Recognition of an EF-hand domain by a helical minibinder

A site that mixes charged and oily surfaces poses two chemical problems at once: a partner must cover the nonpolar groups while compensating any polar groups that it strips of water. The target here, EF-hand calcium binding domain 2 from Percomorphaceae, presented such a site, with carboxylates, arginines, aromatic rings and aliphatic side chains spread over its helices and loops.

Target sequence: MAENTSTAVSDVHKKIKAAFEAFDYQSNSTVDVREIGTIVYSLGCFPSRTELHDFLTEVGEDHTGCVHLDRFLPAMTEVLMENRFPPVSEVTLLQAFEVLDKEKKGYLESEELTKYLTQEASNKIKQKNNK

Starting 90-residue minibinder: SAREELERLIEVQEARMDRAVDRLEELGGGPRRANAREQFEEFRRLLERHGIYERFEDRVDEYEGDPEVVEAVERFVERLFGRFLNRLLQ

Predicted starting complex, target first:
Amino acid sequence: MAENTSTAVSDVHKKIKAAFEAFDYQSNSTVDVREIGTIVYSLGCFPSRTELHDFLTEVGEDHTGCVHLDRFLPAMTEVLMENRFPPVSEVTLLQAFEVLDKEKKGYLESEELTKYLTQEASNKIKQKNNK
Amino acid sequence: SAREELERLIEVQEARMDRAVDRLEELGGGPRRANAREQFEEFRRLLERHGIYERFEDRVDEYEGDPEVVEAVERFVERLFGRFLNRLLQ
């Protein structure tokens, strides 16, 4: 029973390290802080913009603008183990995009993506107009 | 213009992907990483064939360059690229 938990953590660590290494161009266990969002998304997590900023604050960056693996790994492990940033509707839309692409009906997928973005923009515009 | 601003933001995202894809191909360690560059080029052709970036640019123009619309599109592009990288990491 304890071994199952240890195995699960080890598998999670391997995924996180692989994603991090993709952006560790100097092979020194650091990445530019600007890469962290894409790394998090590549691990199947889709935080809001505020959630991502809060996460980055928690992990921290050095004065050269880099995030270190020894800070990122434990923080990201907690995110994955606790399912803190579960998939949202845009993840479902991305998966539907891949399915619809097999049908070569990109206009439908483009309309769905545009509708999603319009809903976000419409909410912003409605807030402005109400004032 | 806001269309030009979005084009520059997308170019920055693609440059980041170019470097990451080359790094993954160099490092290897997975069945999809040995030809990561070719897979990314196929993915970019797919986006172009379906006019994905063009539709985003048109939408930004329709909303007169509202910064929130530009940011929403940029965030979506980041998520799209993250999904592609997830495939390479499996």
């Amino acid at each position: 029973m304890a071994e199952n938990t240890s195995t699960a953590v080890s598998d999670v660590h391997k995924k996180i390290k692989a994603a991090f290494e993709a952006f560790d161009y100097q092979s020194n266990s650091t990445v530019d802080v600007r890469e962290i969002g894409t790394i998090v998304y590549s691990l199947g997590c889709f935080p809001s913009r505020t959630e991502l900023h809060d996460f980055l604050t928690e992990v921290g960056e050095d004065h050269t603008g880099c995030v270190h693996l020894d800070r990122f790994l434990p923080a990201m492990t907690e995110v994955l183990m606790e399912n803190r940033f579960p998939p949202v509707s845009e993840v479902t839309l991305l998966q539907a995009f891949e399915v619809l692409d097999k049908e070569k009906k990109g206009y439908l997928e483009s309309e769905e993506l545009t509708k999603y973005l319009t809903q976000e923009a419409s909410n912003k515009i409605k807030q402005k107009n109400n004032k | 213009s806001a269309r030009e601003e979005l084009e520059r933001l997308i170019e920055v995202q693609e440059a980041r992907m170019d470097r990451a894809v080359d790094r993954l191909e160099e490092l290897g360690g997975g069945p999809r990483r040995a030809n990561a560059r070719e897979q990314f080029e196929e993915f970019r052709r797919l986006l172009e064939r379906h006019g994905i970036y063009e539709r985003f640019e048109d939408r930004v123009d329709e909303y007169e360059g509202d910064p929130e619309v530009v940011e929403a599109v940029e965030r979506f592009v980041e998520r799209l690229f993250g999904r592609f990288l997830n495939r390479l990491l499996q």

Every structure and every effect on binding described here came from computation rather than experiment.

The starting binder engaged mainly through two helices. Helix 1 lay along the target's Glu21 to Ser27 segment and reached Glu35, while helix 4 met target residues including Phe23, Tyr41, Ser42, Phe46 and Arg49. A script chose the substitutions, and each mutant was built from and compared with the current lead, the best design up to that point. Substitutions always refer to the binder.

1. With Val12Ser, computed binding went up. Neither valine nor serine at this helix 1 position kept a persistent contact with the target, so the contacts did not explain the gain. The mutant became the current lead, and Ser12 was carried forward.

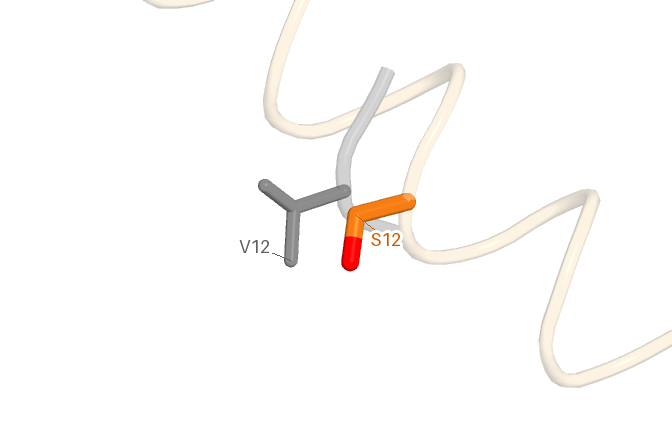
Val12Ser is shown with the old side chain gray and the new one orange; target residues, blue in the close-ups, are too distant to appear here. Dashes in these pictures mark polar contacts in a single prediction; some don't hold up in repeat predictions, and the text doesn't count them.

2. Arg23Tyr was predicted to be neutral and was not kept. From helix 1, the arginine had hydrogen-bonded to target Ser27 and to the backbone of Glu21 and Asp24. Tyrosine formed a hydrogen bond to target Glu21 and rested against Glu21 and Ala22. Its hydroxyl and flat ring may have made up for the lost guanidinium group.

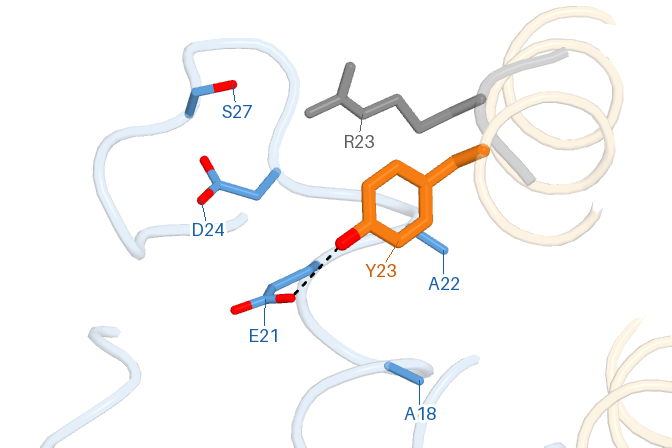
Arg23Tyr is shown with target Glu21, Ala22, Asp24 and Ser27.

3. Computed binding went down with Arg16Leu. The helix 1 arginine had formed a salt bridge with target Glu35, while its backbone hydrogen-bonded to target Tyr25. The mutant could not be placed reliably on the target and was dropped. Leucine cannot pair with a carboxylate, making loss of the salt bridge a likely cause.

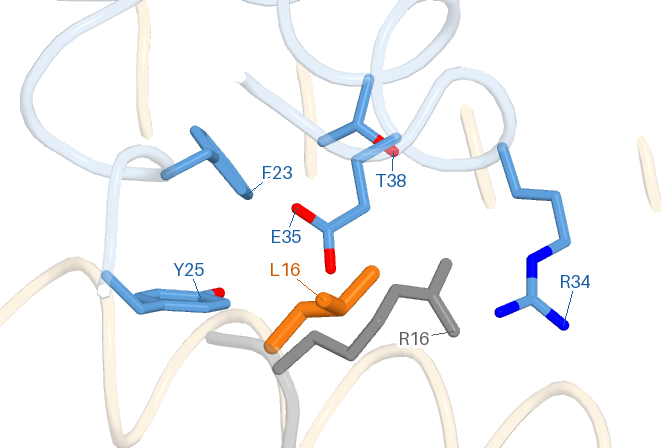
Arg16Leu is shown with target Tyr25, Arg34 and Glu35.

4. Arg33Lys left computed binding essentially unchanged. This loop arginine had only grazed target Ala18, and lysine retained the charge without finding a lasting partner. Elsewhere, binder Arg23 gained contact with target Tyr25, and binder Leu89 lost contact with target Ser42. The position appeared peripheral, and the current lead stood.

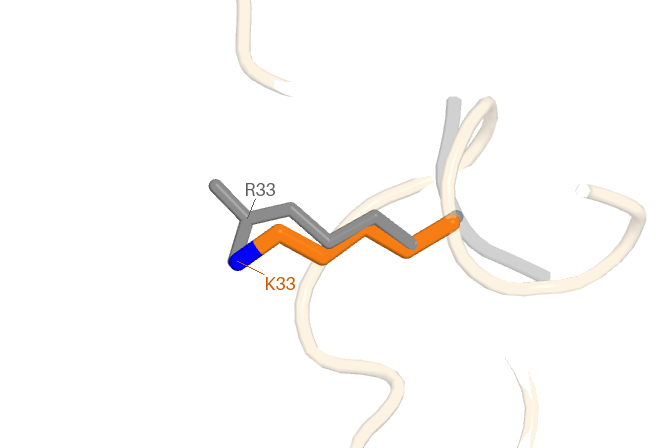
Arg33Lys is shown in an overlay, with no target residue near enough to draw.

5. Together, Leu46Gln, Phe56Leu and Arg59Met were predicted to be neutral. The binder shifted, and position 46 in helix 2 traded target Tyr116 for Leu100. In helix 3, Leu56 only brushed target Leu113 and Leu117, whereas phenylalanine had met Leu100. Met59 gave up the arginine's hydrogen bond to the backbone of target Val99 and lay against Thr114, Leu117 and Thr118. One set of contacts seemed to have replaced another of similar worth, and the mutant was not adopted.

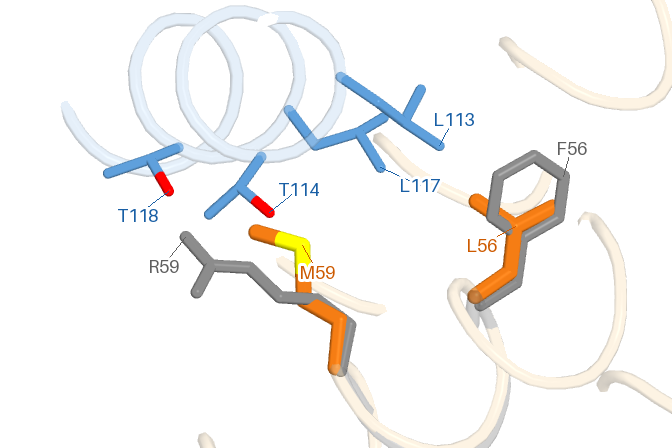
Arg59Met and Phe56Leu are shown in an overlay with target Leu113, Thr114, Leu117 and Thr118.

6. Arg19Gln, Phe56Tyr and Arg83Pro sent computed binding sharply down. The original residues had contacted target Tyr25, Leu100 and Leu117, respectively, and no dependable complex emerged for the mutant, which was discarded. Proline lacks the amide hydrogen needed within a helix and may have distorted helix 4, although its effect was not isolated.

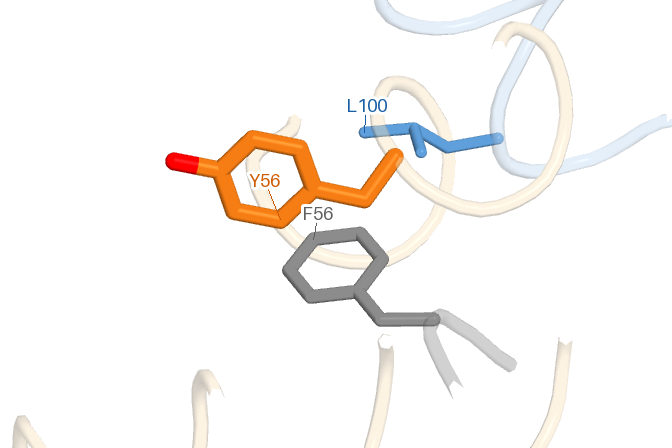
Phe56Tyr is shown in an overlay with target Leu100.

7. The combination of Arg16His, Val73Ala and Phe84Arg was predicted to be strongly deleterious and was rejected. Its binding geometry was uncertain. In helix 4, Val73 had made only marginal contact with target Leu100, and Phe84 had no regular target partner. Histidine, shorter and mostly uncharged, probably could not sustain the salt bridge to target Glu35, echoing Arg16Leu. Replacing Phe84 with a charged residue may also have disturbed the binder's own fold.

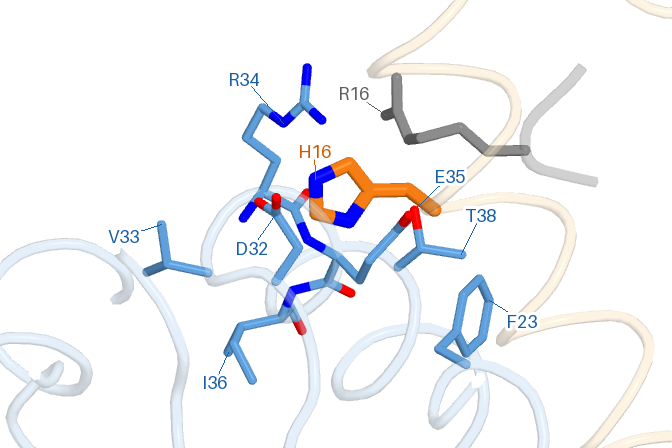
Arg16His is shown in an overlay with target Phe23, Arg34, Glu35 and Thr38.

8. Ala20Leu was predicted to be deleterious. The alanine methyl group in helix 1 had nestled against target Ala22 and Phe23, whereas the leucine mutant gave no trustworthy arrangement and was set aside. Although these neighbors were nonpolar, there was probably too little room for a larger side chain.

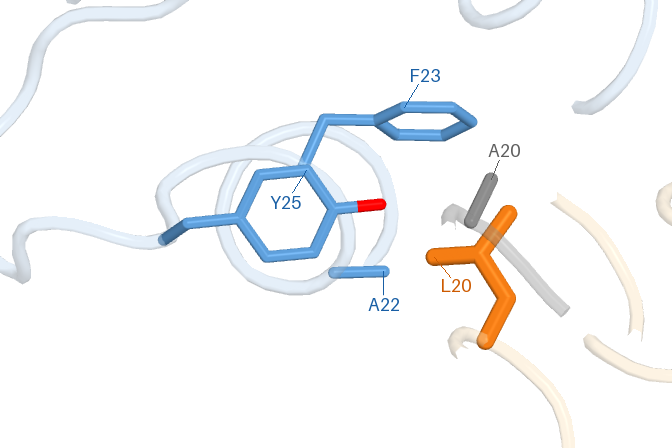
Ala20Leu is shown with target Ala22, Phe23 and Tyr25.

9. With Leu46Lys, Glu78Trp, Leu80Ile and Arg87Met, computed binding stayed about level. Binder positions 46 and 87 lost contact with target Tyr116, and position 80 with target Leu117. Trp78 lay against target Tyr41, as the glutamate had. Either the lost contacts were worth little or the broad indole ring offset them. None of the substitutions was retained.

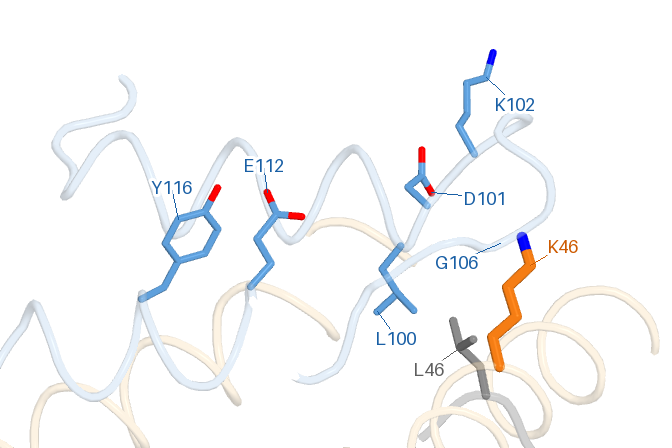
Leu46Lys is shown with target Leu100, Glu112 and Tyr116.

10. Phe76Tyr was neutral in the prediction, leaving the current lead in place. The helix 4 phenylalanine had sat against a nonpolar patch formed by target Ala96, Phe97 and Leu100, while tyrosine merely skimmed target Leu93. That these contacts could go at no evident cost suggested that they contributed little.

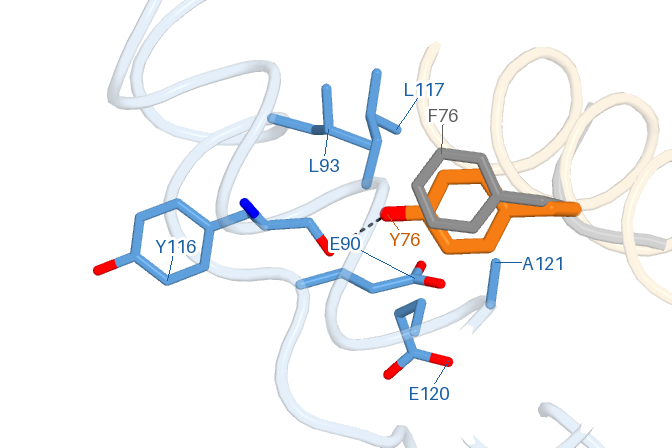
Phe76Tyr is shown in an overlay with target Glu90, Leu93, Tyr116 and Leu117.

11. When Glu71Pro, Gly82Lys and Arg83Lys were combined in helix 4, computed binding went down steeply. Binder Glu71 had formed a salt bridge with target Arg49, Gly82 had lain just within reach of target Thr38, Tyr41 and Ser42, and Arg83 had met target Leu117. The mutant had no well-defined placement and was abandoned. A lost ion pair, a helix strained by proline or a lysine crowded into the glycine's space could each have contributed.

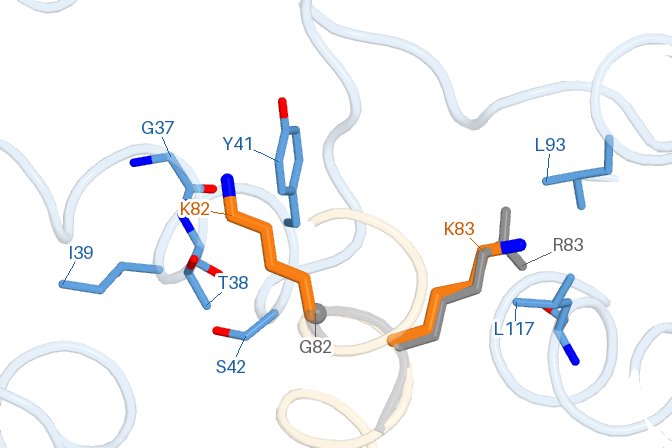
Arg83Lys and Gly82Lys are shown in an overlay with target Thr38, Tyr41, Ser42 and Leu117.

12. Arg23Glu, Phe76Tyr, Arg79Asn and Arg87Glu were jointly predicted to be highly deleterious and were not kept. No credible complex was obtained. Binder Arg79 and Arg87 had contacted target Phe46 and Tyr116, respectively, and Arg23 had donated hydrogen bonds to the acidic segment around target Asp24. Glutamate cannot ordinarily donate such bonds and might be repelled there. Because Phe76Tyr alone had been neutral, the arginine replacements were the likelier causes.

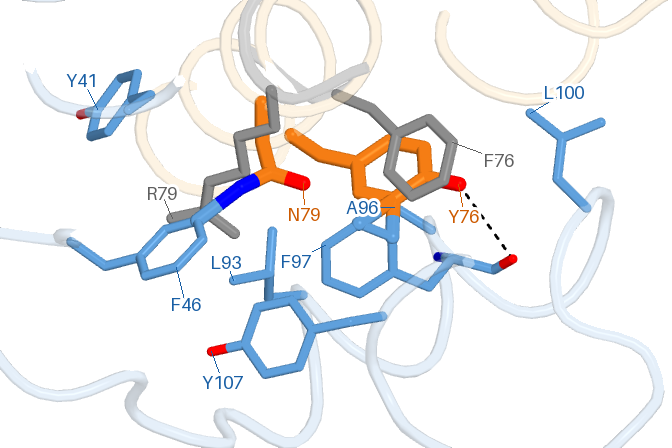
Phe76Tyr and Arg79Asn are shown with target Tyr41, Phe46, Phe97 and Leu100.

13. Arg23Leu alone drove computed binding far down. The mutant could not be positioned with confidence and was discarded. Leucine had no side-chain donor for target Ser27 or the backbone of Glu21 and Asp24. Taken with the tolerated tyrosine, this suggested that position 23 needed a long hydrogen-bond donor more than a positive charge.

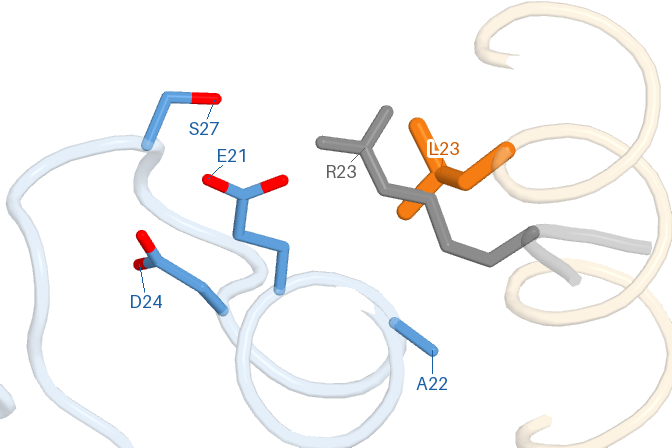
Arg23Leu is shown with target Glu21, Ala22, Asp24 and Ser27.

14. His50Ser, Arg75Gln and Arg83Met sent computed binding sharply up. In helix 2, Ser50 relinquished the histidine's hydrogen bonds to target Glu109 and Glu112. In helix 4, Gln75 hydrogen-bonded to target Tyr41 and lay against Arg49, both of which the arginine had scarcely reached. Met83 kept contact with target Leu117 and added Phe46 and Leu93. Removing a positive charge near target Arg49 and offering a nonpolar chain to an oily patch were both plausible gains, though this mutant could not separate them. It became the current lead.

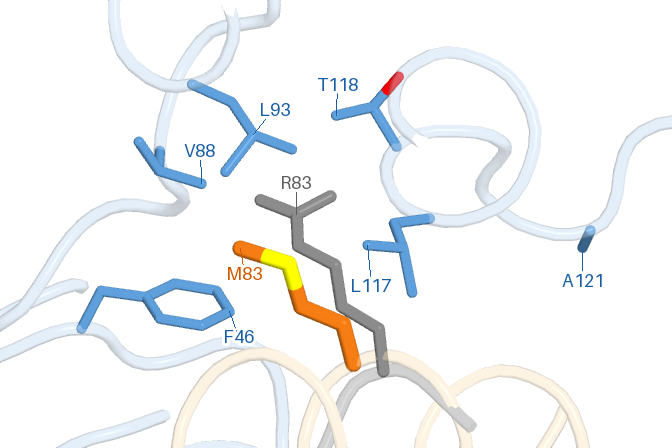
Arg83Met is shown with target Phe46, Leu93 and Leu117.

15. Met83Ile was predicted to be beneficial and was carried forward. Isoleucine stayed against target Phe46 and Leu117 but lost Leu93. Elsewhere, binder Ser50 and Ile52 gained contact with target Leu113, and binder Arg23 with target Asp24. The less flexible isoleucine may have paid a smaller price for being held in place, or allowed the binder to settle more closely.

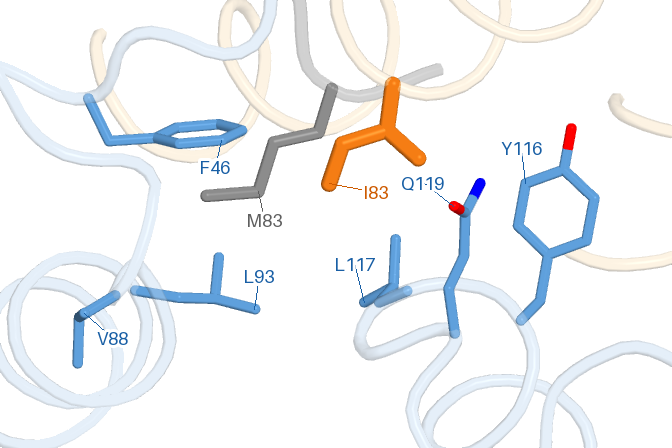
Met83Ile is shown with target Phe46, Val88, Leu93 and Leu117.

16. With Phe56Tyr, Arg59Tyr, Tyr63Glu and Arg79Asn, computed binding went down by a large margin. The binder's arginines had hydrogen-bonded to the target backbone, Arg59 at Val99 and Leu100, and Arg79 at Pro47. Tyr59 and Asn79 still touched the target but made no such bonds, and Glu63 lost the tyrosine's contact with target Lys102. Closer contact between Tyr56 and target Leu100 did not compensate, nor did new salt bridges from binder Glu62 and Glu74 to target Lys102 and Arg49. No single cause could be assigned, and the current lead stood.

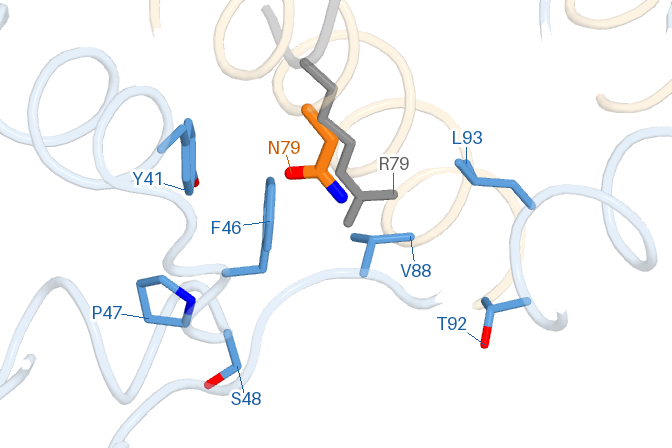
Arg79Asn is shown with target Tyr41, Phe46 and Pro47.

17. The reversion Gln75Arg was predicted to be deleterious. Arginine lost the hydrogen bond to target Tyr41 and the contact with target Arg49, whose like charge may have repelled it. This isolated one substitution from mutant 14 and indicated that glutamine contributed in its own right. Gln75 was retained.

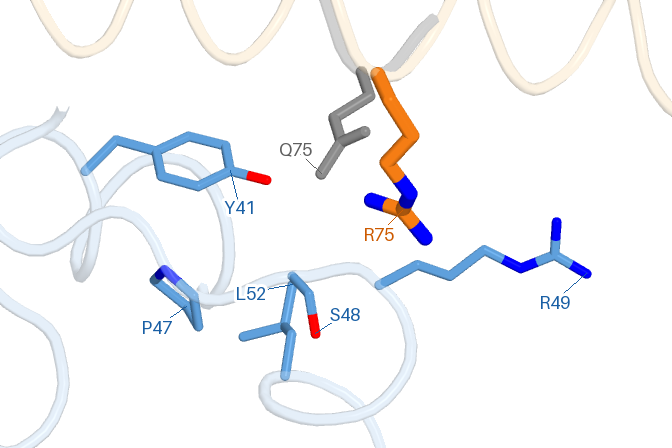
Gln75Arg is shown with target Tyr41, Pro47 and Arg49.

18. On combining Gln39Arg, Leu46Glu, Phe76Gln and Arg79Met, computed binding went up. Binder position 39 remained out of contact, Glu46 left target Glu112, Leu113 and Tyr116, and Gln76 kept only target Phe97 among the phenylalanine's partners. Met79 lost the hydrogen bond to target Pro47 but lay among the rings of Tyr41, Phe46 and Phe97, a setting suited to its polarizable sulfur. The binder also shifted, bringing its Arg59 against target Tyr107 and letting Gln75 bond to the backbone of target Pro47. The gain could not be credited to any one substitution, and all four entered the current lead.

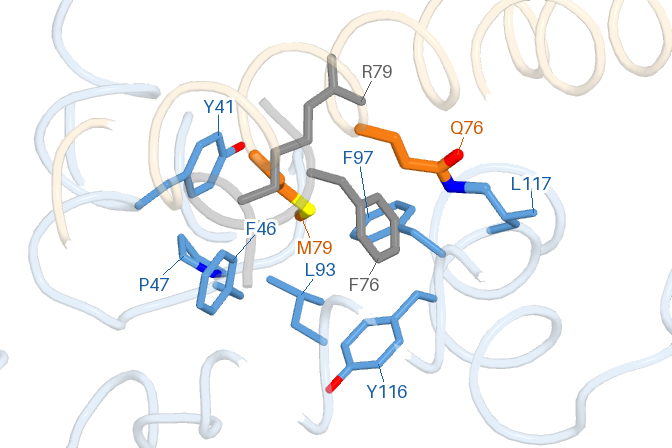
Arg79Met and Phe76Gln are shown with target Tyr41, Phe46, Pro47 and Phe97.

19. Glu78Val was predicted to be neutral and was not adopted. Valine in helix 4 preserved the contact with target Tyr41 and added Gly37 and Thr38. As the binder moved, its Gln13 gained a hydrogen bond to target Thr38, but its Arg59, Gln76 and Ile83 parted from target Tyr107, Phe97 and Glu90, respectively. The gains and losses apparently cancelled.

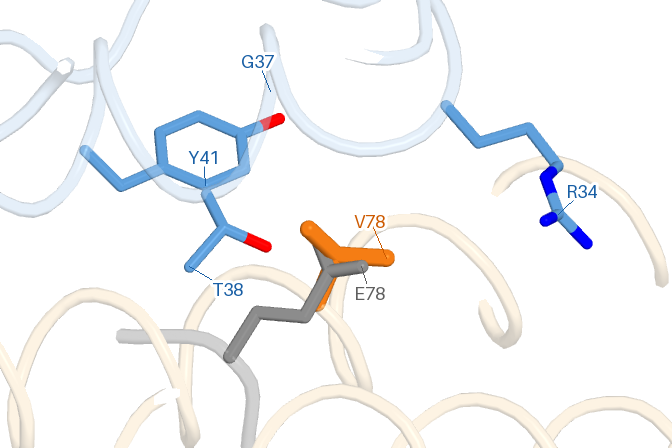
Glu78Val is shown with target Gly37, Thr38 and Tyr41.

The best design overall was mutant 18, with a confidently modelled interface and computed binding far above that of the start. It carried Val12Ser, Gln39Arg, Leu46Glu, His50Ser, Arg75Gln, Phe76Gln, Arg79Met and Arg83Ile.

Final sequence: SAREELERLIESQEARMDRAVDRLEELGGGPRRANARERFEEFRRELERSGIYERFEDRVDEYEGDPEVVEAVEQQVEMLFGIFLNRLLQ

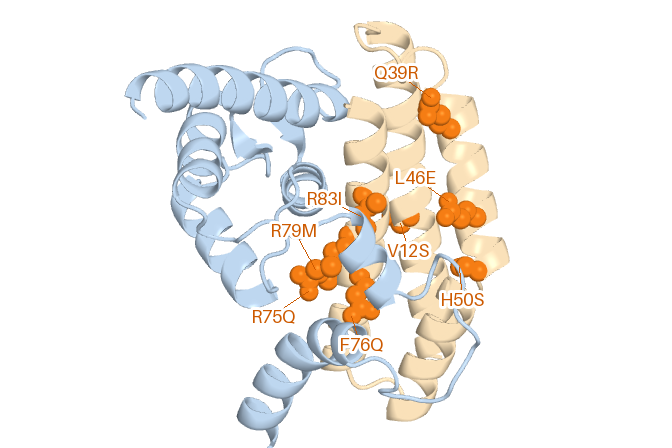
The final complex is shown with the target pale blue, the binder pale orange and the side chains that differ from the start as orange spheres.

For this target, the predictions favored a binder anchored by two chemically different helices. On helix 1, they favored arginine at position 16 to pair with target Glu35, a small residue at 20 against target Phe23, and a long hydrogen-bond donor, arginine or tyrosine, at 23 for the target's Glu21 to Ser27 segment. Leucine lowered computed binding at each of these positions.

On helix 4, the predictions favored a neutral amide at 75 between target Tyr41 and Arg49, and a nonpolar residue at 83, where isoleucine surpassed methionine and finally lay against target Glu90, Leu93 and Leu94. Methionine at 79 suited the target's aromatic cluster, though it was tested only in combination. In the final model, binder Glu68 and Glu71 paired with target Arg49, binder Arg87 paired with target Glu90, and binder Leu85 and Asn86 met target Ser42, but none of these was varied alone. Binder positions 33, 46, 76 and 78 tolerated the changes seen in neutral or improved mutants. The predictions disfavored bulk at 20, removal of the polar anchors at 16 and 23, a positive charge facing target Arg49 and, on evidence from combined substitutions only, proline within helix 4.